# Shaping a minibinder against an Enterobacterales prophage protein

The target is a prophage protein from Enterobacterales, and the sequence used here may represent a single domain of it.

Target sequence: MDKPIPLDLAAYRAGLNSSLFEVIISKAAEENVSGQLADLIAIACDLNEEIRDVLAKAVEKRGVIVHGVER

The binding site is mostly helical, with nonpolar side chains lying among acidic ones. The binder is a minibinder of 93 residues.

Starting design: QELSPREQRAMRLGARAVRPVARERGDARLLRFGERVLEEAKGPISVEAVRRDAREFAELLRAAGNPSPEELRTLLRWFPEPFVEVVREELAQ

Backbone model:
Amino acid sequence: MDKPIPLDLAAYRAGLNSSLFEVIISKAAEENVSGQLADLIAIACDLNEEIRDVLAKAVEKRGVIVHGVER
Amino acid sequence: QELSPREQRAMRLGARAVRPVARERGDARLLRFGERVLEEAKGPISVEAVRRDAREFAELLRAAGNPSPEELRTLLRWFPEPFVEVVREELAQ
Repeated sequence: MDKPIPLDLAAYRAGLNSSLFEVIISKAAEENVSGQLADLIAIACDLNEEIRDVLAKAVEKRGVIVHGVER
Repeated sequence: QELSPREQRAMRLGARAVRPVARERGDARLLRFGERVLEEAKGPISVEAVRRDAREFAELLRAAGNPSPEELRTLLRWFPEPFVEVVREELAQ
């Protein structure tokens, strides 16, 4: 049974990926990786953040944040 | 004078690298700095704004007890040259 991933699960996974990139960036700085590798990491990180932003807005539109702020 | 697209990307990467360090140390001011700079660098950013950010970063690093040369090298690894120059200049004084 293959279904499209639910929106909130996709947003959660993009958030995990953002946390992973922060660790990767920190380790790469400690290891003084090449400028080429740094550029590739930066591009991948930016792409993930664009996806995360889109997903976060889609989840917000669904009303999840409204329930959390309703007071 | 605005940063090139590559330099702007470097600002974002540098700001991202600051955040896990700030979290590990429990340094809320440094965490907010990283978050603010990351958001700022999503759009066009002037060299003067970068220099202002670098001065603020240097002040935050002093307040946290001044980094060792190796810690500073790691913290500045991703940041573009205009930022790095100002931070090193400020901490050398």

On the target, I25, A28, A29, A38, A42 and C45 offer nonpolar surface, while E22, D39, D46, E49 and D53 supply negative charge. The starting binder meets them with L13 and a row of arginines on helix 1, K42 on helix 2, T74 and R77 on helix 4, and the loop residue W78.

All structures and changes in binding described here come from computation, not measurement. Each mutant is made from, and compared with, the working design, meaning the best design up to that point.

## Helix 1 and the target's acidic side chains

The R16H mutant, edited in helix 1, is predicted to bind more weakly than the starting design. Binder R16 lies against target I25, C45 and E49 and forms a salt bridge with E49. Histidine is shorter and mostly uncharged, so it probably cannot do both jobs. The mutant has no reliably modelled position on the target, and R16 stays.

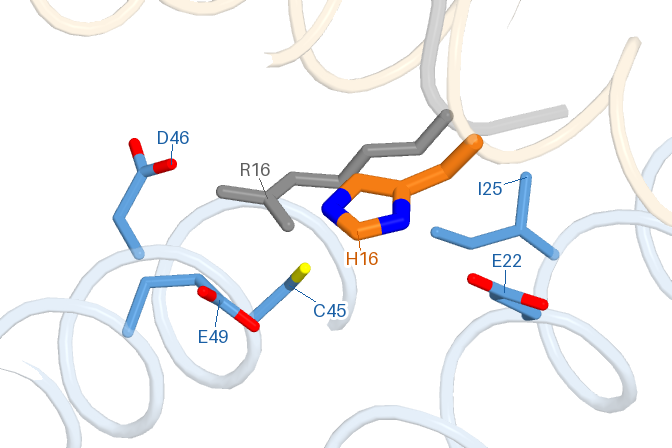
The R16H edit, with the old side chain in gray, the new one in orange, and target E22, I25, C45, D46 and E49 in blue. Here and below, any dashes link polar atoms that lie close in one sampled model; the description keeps to bonds found in a majority of the models.

R9V, nearer the start of the same helix, ranks worse. Binder R9 rests against target A42, whereas the valine mutant cannot be placed with confidence. Valine's short, branched side chain may lack the necessary reach, and it removes a positive charge near an acidic surface.

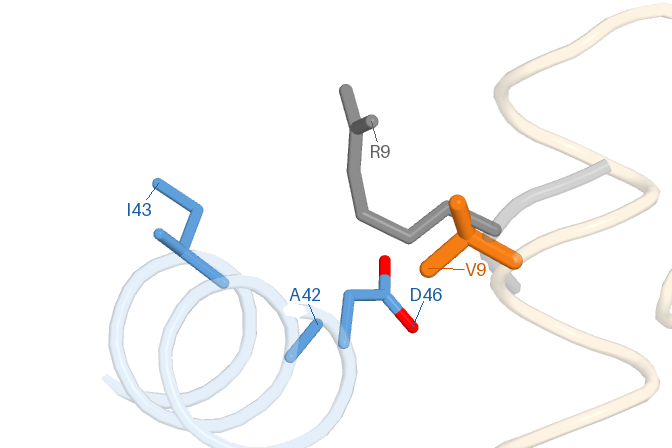
The R9V edit beside target A42, I43 and D46.

R16A is computed to be unfavorable. A methyl group can replace neither the arginine's salt bridge to target E49 nor, presumably, its packing across target I25 and C45. No dependable model of the complex emerges, and the starting sequence remains the working design.

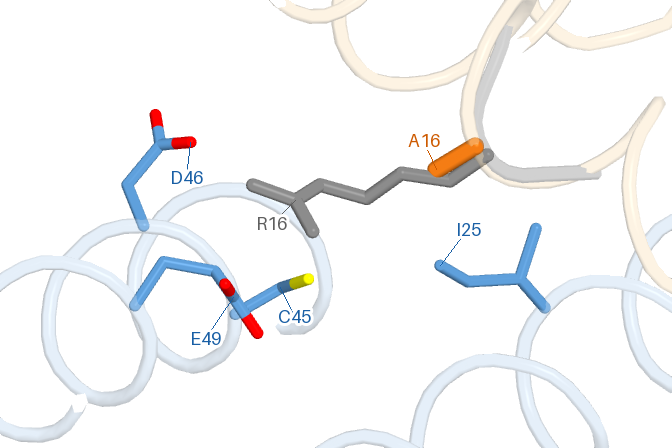
The R16A mutant laid onto the earlier design's pose, with target I25, C45, D46 and E49.

The R6K mutant, edited early in helix 1, is predicted to bind more tightly. Binder R6 forms a salt bridge with target D39, while the lysine keeps the positive charge but only grazes that residue. These contacts do not explain the gain. R6K enters the working design.

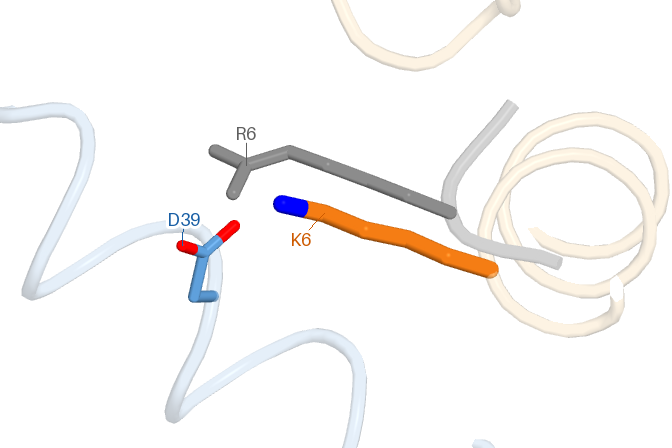
The R6K edit beside target D39.

## Contacts from helices 1, 2 and 4

P20K, in helix 1, underperforms in silico. Binder P20 has no consistent contact with the target, and the lysine settles against target E22 and S26. Elsewhere, binder R16 and W78 gain packing on target I25 and A29, respectively. However, binder L13 loses target C45, and R16 loses both its packing on target E49 and a hydrogen bond to the backbone of target S18. The new contacts may not repay the disturbance along the helix, and proline is retained.

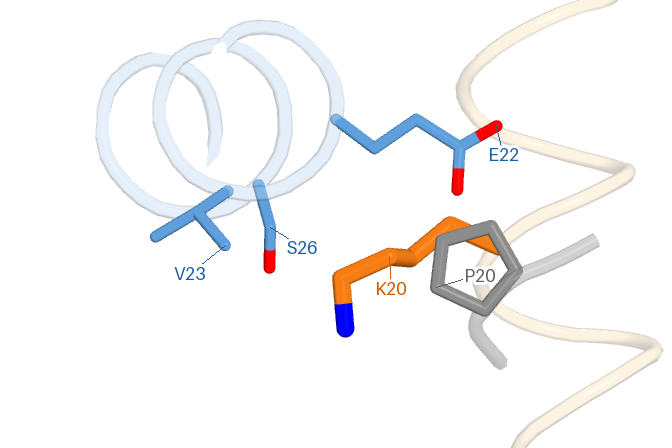
The P20K edit with target E22, V23 and S26.

In helix 4, R77A is expected to give a weaker binder. Binder R77 lies against target A29 and donates a hydrogen bond to the backbone of V33 in the target's loop. Alanine keeps only the A29 contact. Helix 1 also adjusts: R9 and R16 gain salt bridges to target D39 and D46, among other shifts, while L13 loses target C45. The missing bond to the loop is a plausible cause of the decline, and the edit is set aside.

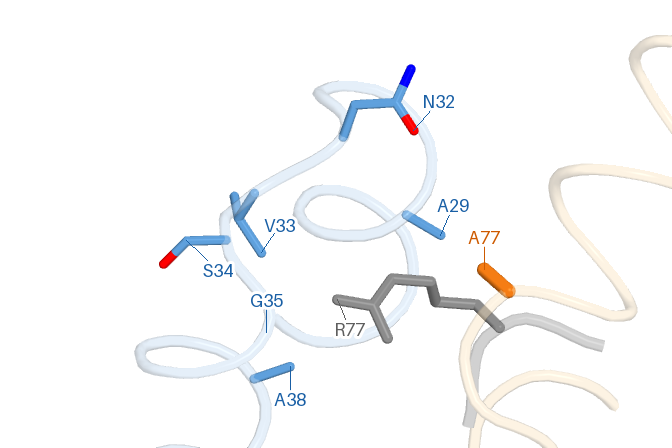
The R77A edit with target A29, N32, V33, S34, G35 and A38.

The charge reversal K42E, in helix 2, ranks worse than the working design. Binder K42 makes only marginal contact with target D53, and the glutamate finds no lasting partner. Binder R16 also loses its hydrogen bond to the target S18 backbone and comes close to the like charge of target R52. A negative side chain probably suits this acidic neighborhood poorly, since charges interact even without close packing.

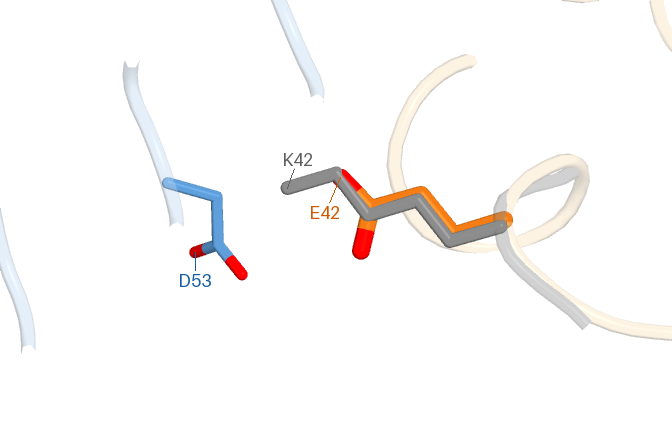
The K42E edit beside target D53.

## The arginines facing target D46 and E49

R16N is predicted to bind far more weakly than the working design, which still carries only R6K. In that design, binder R16 forms hydrogen bonds with target S18, including its backbone, lies along target C45 and E49, and pairs with the charge of E49. Asparagine can form hydrogen bonds, but it is short and neutral, and the mutant finds no convincing binding position. Polarity alone appears insufficient here.

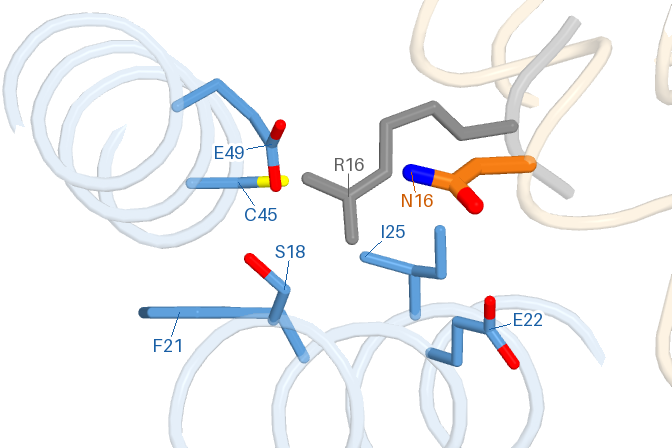
The R16N edit with target S18, F21, E22, I25, C45 and E49.

The R9K edit is computed to be strongly unfavorable. Binder R9 now sits against target I43 and D46, while the placement of the lysine mutant is too uncertain to assign contacts. Because lysine preserves the charge, this result and R9V together suggest that the position depends on arginine's reach or its flat guanidinium group. The same exchange is favorable at binder position 6, so its effect depends on the surroundings.

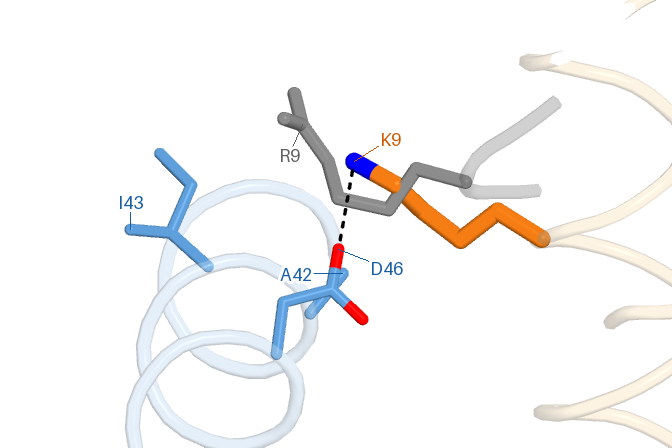
The R9K edit beside target A42, I43 and D46.

R16H, made this time in the design containing K6, ranks far worse. The edit removes the arginine that links target S18, C45 and E49, and again no trustworthy complex results. Histidine, alanine and asparagine all lack arginine's length and dependable positive charge, which may be why none can stand in for it.

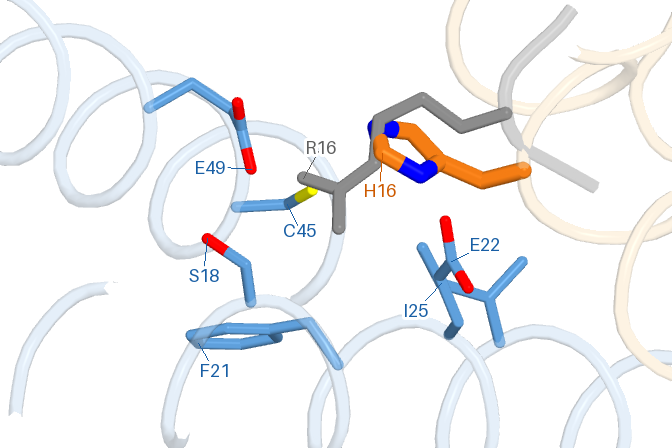
The R16H edit with target S18, F21, E22, I25, C45 and E49.

One helical turn away, R12L underperforms in silico by a wide margin. Binder R12 forms a salt bridge with target D46. Leucine suits a helix but offers a carboxylate neither charge nor hydrogen bonds. Losing that pairing is the likely cost, although the mutant's own contacts cannot be established.

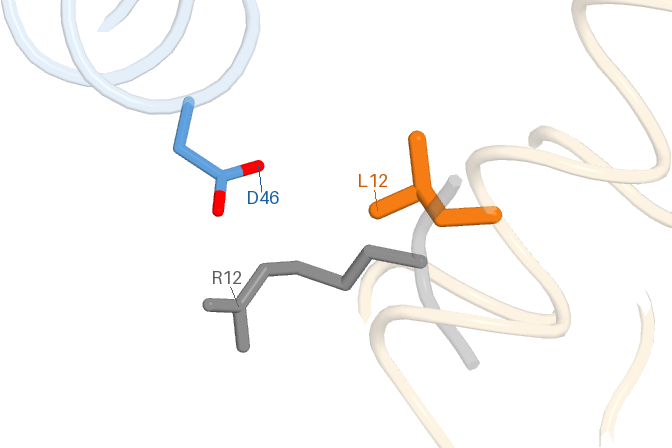
The R12L edit beside target D46.

## The loop after helix 4 and the face of helix 1

The loop edit W78F is expected to make a stronger binder. Binder W78 nestles among target I25, A28, A38 and I41 and donates a hydrogen bond to the I25 backbone. Phenylalanine gives up that bond and the I41 contact, keeps the other packing, and adds target A29 and V33. Its smaller, wholly nonpolar ring may fit this alanine-rich patch better.

Changes along helix 1 could also contribute. Binder R9 trades packing on target D46 for a salt bridge to target D39, and binder R12 adds packing on D46. Binder L13 exchanges target C45 for A38, and binder R16 releases the target S18 backbone. W78F joins R6K in the working design.

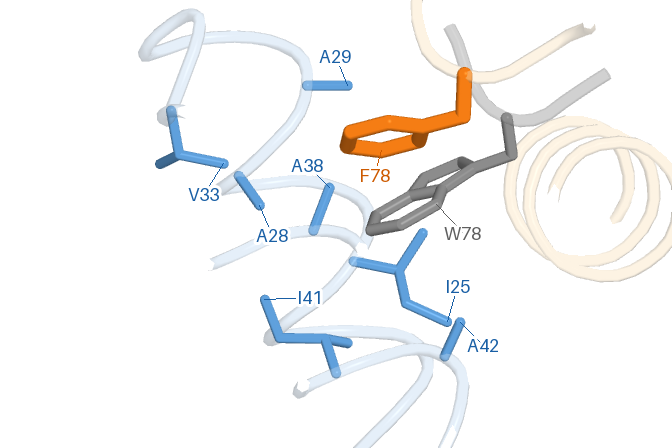
The W78F edit among target I25, A28, A29, V33, A38, I41 and A42.

Back in helix 1, the P20I mutant is predicted to bind much more weakly. Binder P20 only brushes target E22 and S26. With isoleucine, the binder is modelled in a different pose, where I20 lies against target Q36, D39 and L40 and makes a backbone hydrogen bond to Q36. These contacts belong to another arrangement of the complex, so they cannot be read as additions to the existing interface.

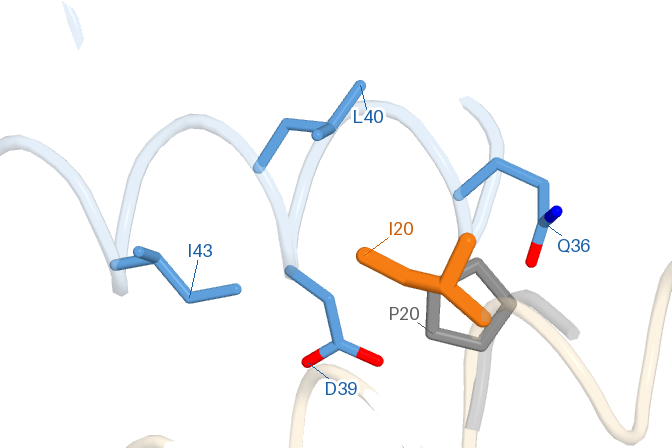
The P20I edit, with the old binder laid onto the new pose, near target Q36, D39, L40 and I43.

R12M ranks far worse than the working design. Binder R12 now both leans on target D46 and forms a salt bridge with it, while the methionine mutant has no well-defined place on the target. Methionine is long and flexible but, like leucine, uncharged, which strengthens the inference that position 12 needs the ion pair.

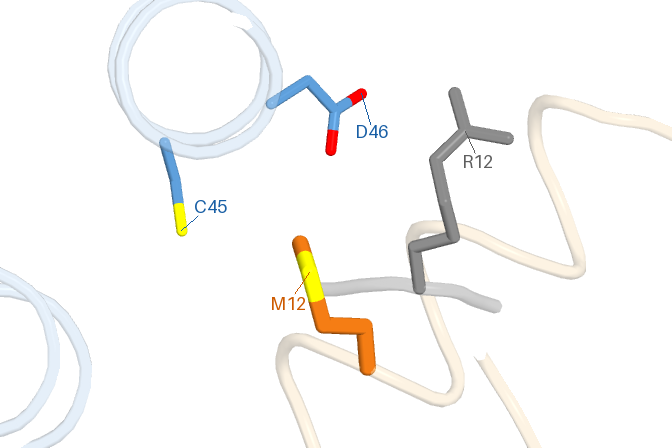
The R12M edit beside target C45 and D46.

P20V is computed to be highly unfavorable. Proline's light contact with target E22 and S26 again gives way to a different pose, with binder V20 against target L40 and a backbone hydrogen bond to target Q36. Valine is close to proline in size, so bulk alone is an unlikely explanation. Since lysine, isoleucine and valine all rank lower, proline's constrained backbone may help shape helix 1 for this site.

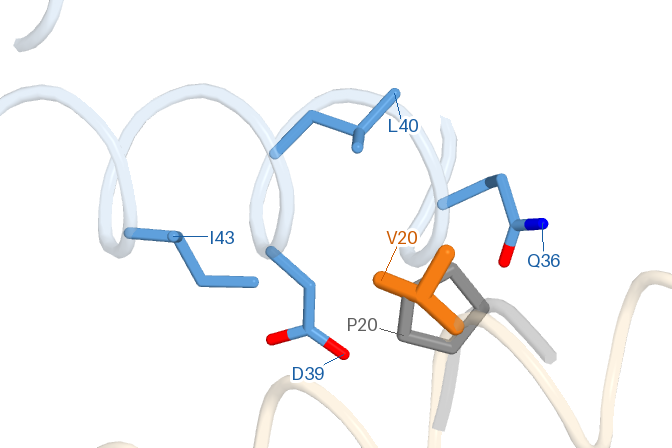
The P20V edit, with the old binder laid onto the new pose, near target Q36, D39, L40 and I43.

The helix 1 mutant A17H outperforms the working design in silico. Binder A17 scarcely reaches target I25, whereas the histidine packs against it, joining binder L13, R16 and F78 around that side chain. Binder P20 also gains packing on target E22, although binder R9 loses target A42 and binder R73 loses a hydrogen bond to the target E30 backbone. Fuller coverage of I25 plausibly accounts for the gain, and A17H is kept.

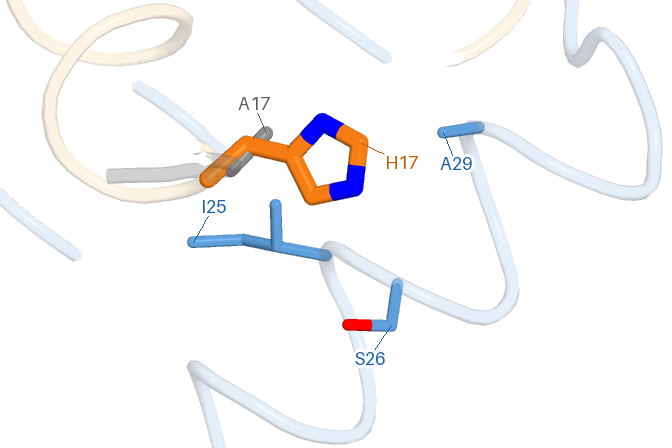
The A17H edit with target I25, S26 and A29.

## The interface as a whole

The best design of the series combines R6K, A17H and W78F. It is predicted to bind far more tightly than the starting design, and its interface is modelled with confidence.

Final design: QELSPKEQRAMRLGARHVRPVARERGDARLLRFGERVLEEAKGPISVEAVRRDAREFAELLRAAGNPSPEELRTLLRFFPEPFVEVVREELAQ

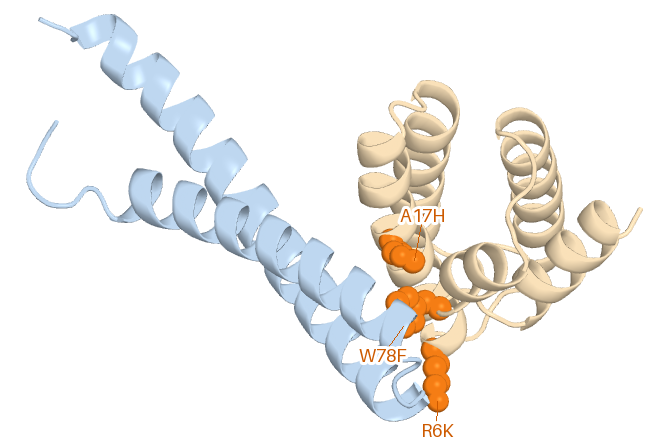
The whole final complex, with the target in pale blue, the binder in pale orange, and side chains that differ from the start as orange spheres.

The predictions favor a binder that covers the target's nonpolar patch and meets the nearby acids with long, positive side chains. Over the patch, binder L13 contacts target I25, A38 and A42. Histidine is preferred to alanine at binder position 17, beside I25, and phenylalanine to tryptophan at position 78, against target I25, A28, A29 and A38.

Arginine is favored at binder positions 9, 12 and 16. R9 pairs with target D39, R12 with target D46, and R16 with target D46 and E49. It is also favored at position 77, which forms hydrogen bonds to the target loop at N32 and V33. Lysine is preferred to arginine at binder position 6, and to glutamate at position 42, where it now pairs with target E49. Binder R19 and R23 pair with target E22, and binder T74 rests on target A29, but no mutant tests their importance.

The predictions argue against shorter or neutral replacements for binder R9, R12, R16 and R77, including even lysine at position 9. They also disfavor a negative charge at position 42, and the exchange of P20 for lysine or a branched nonpolar residue.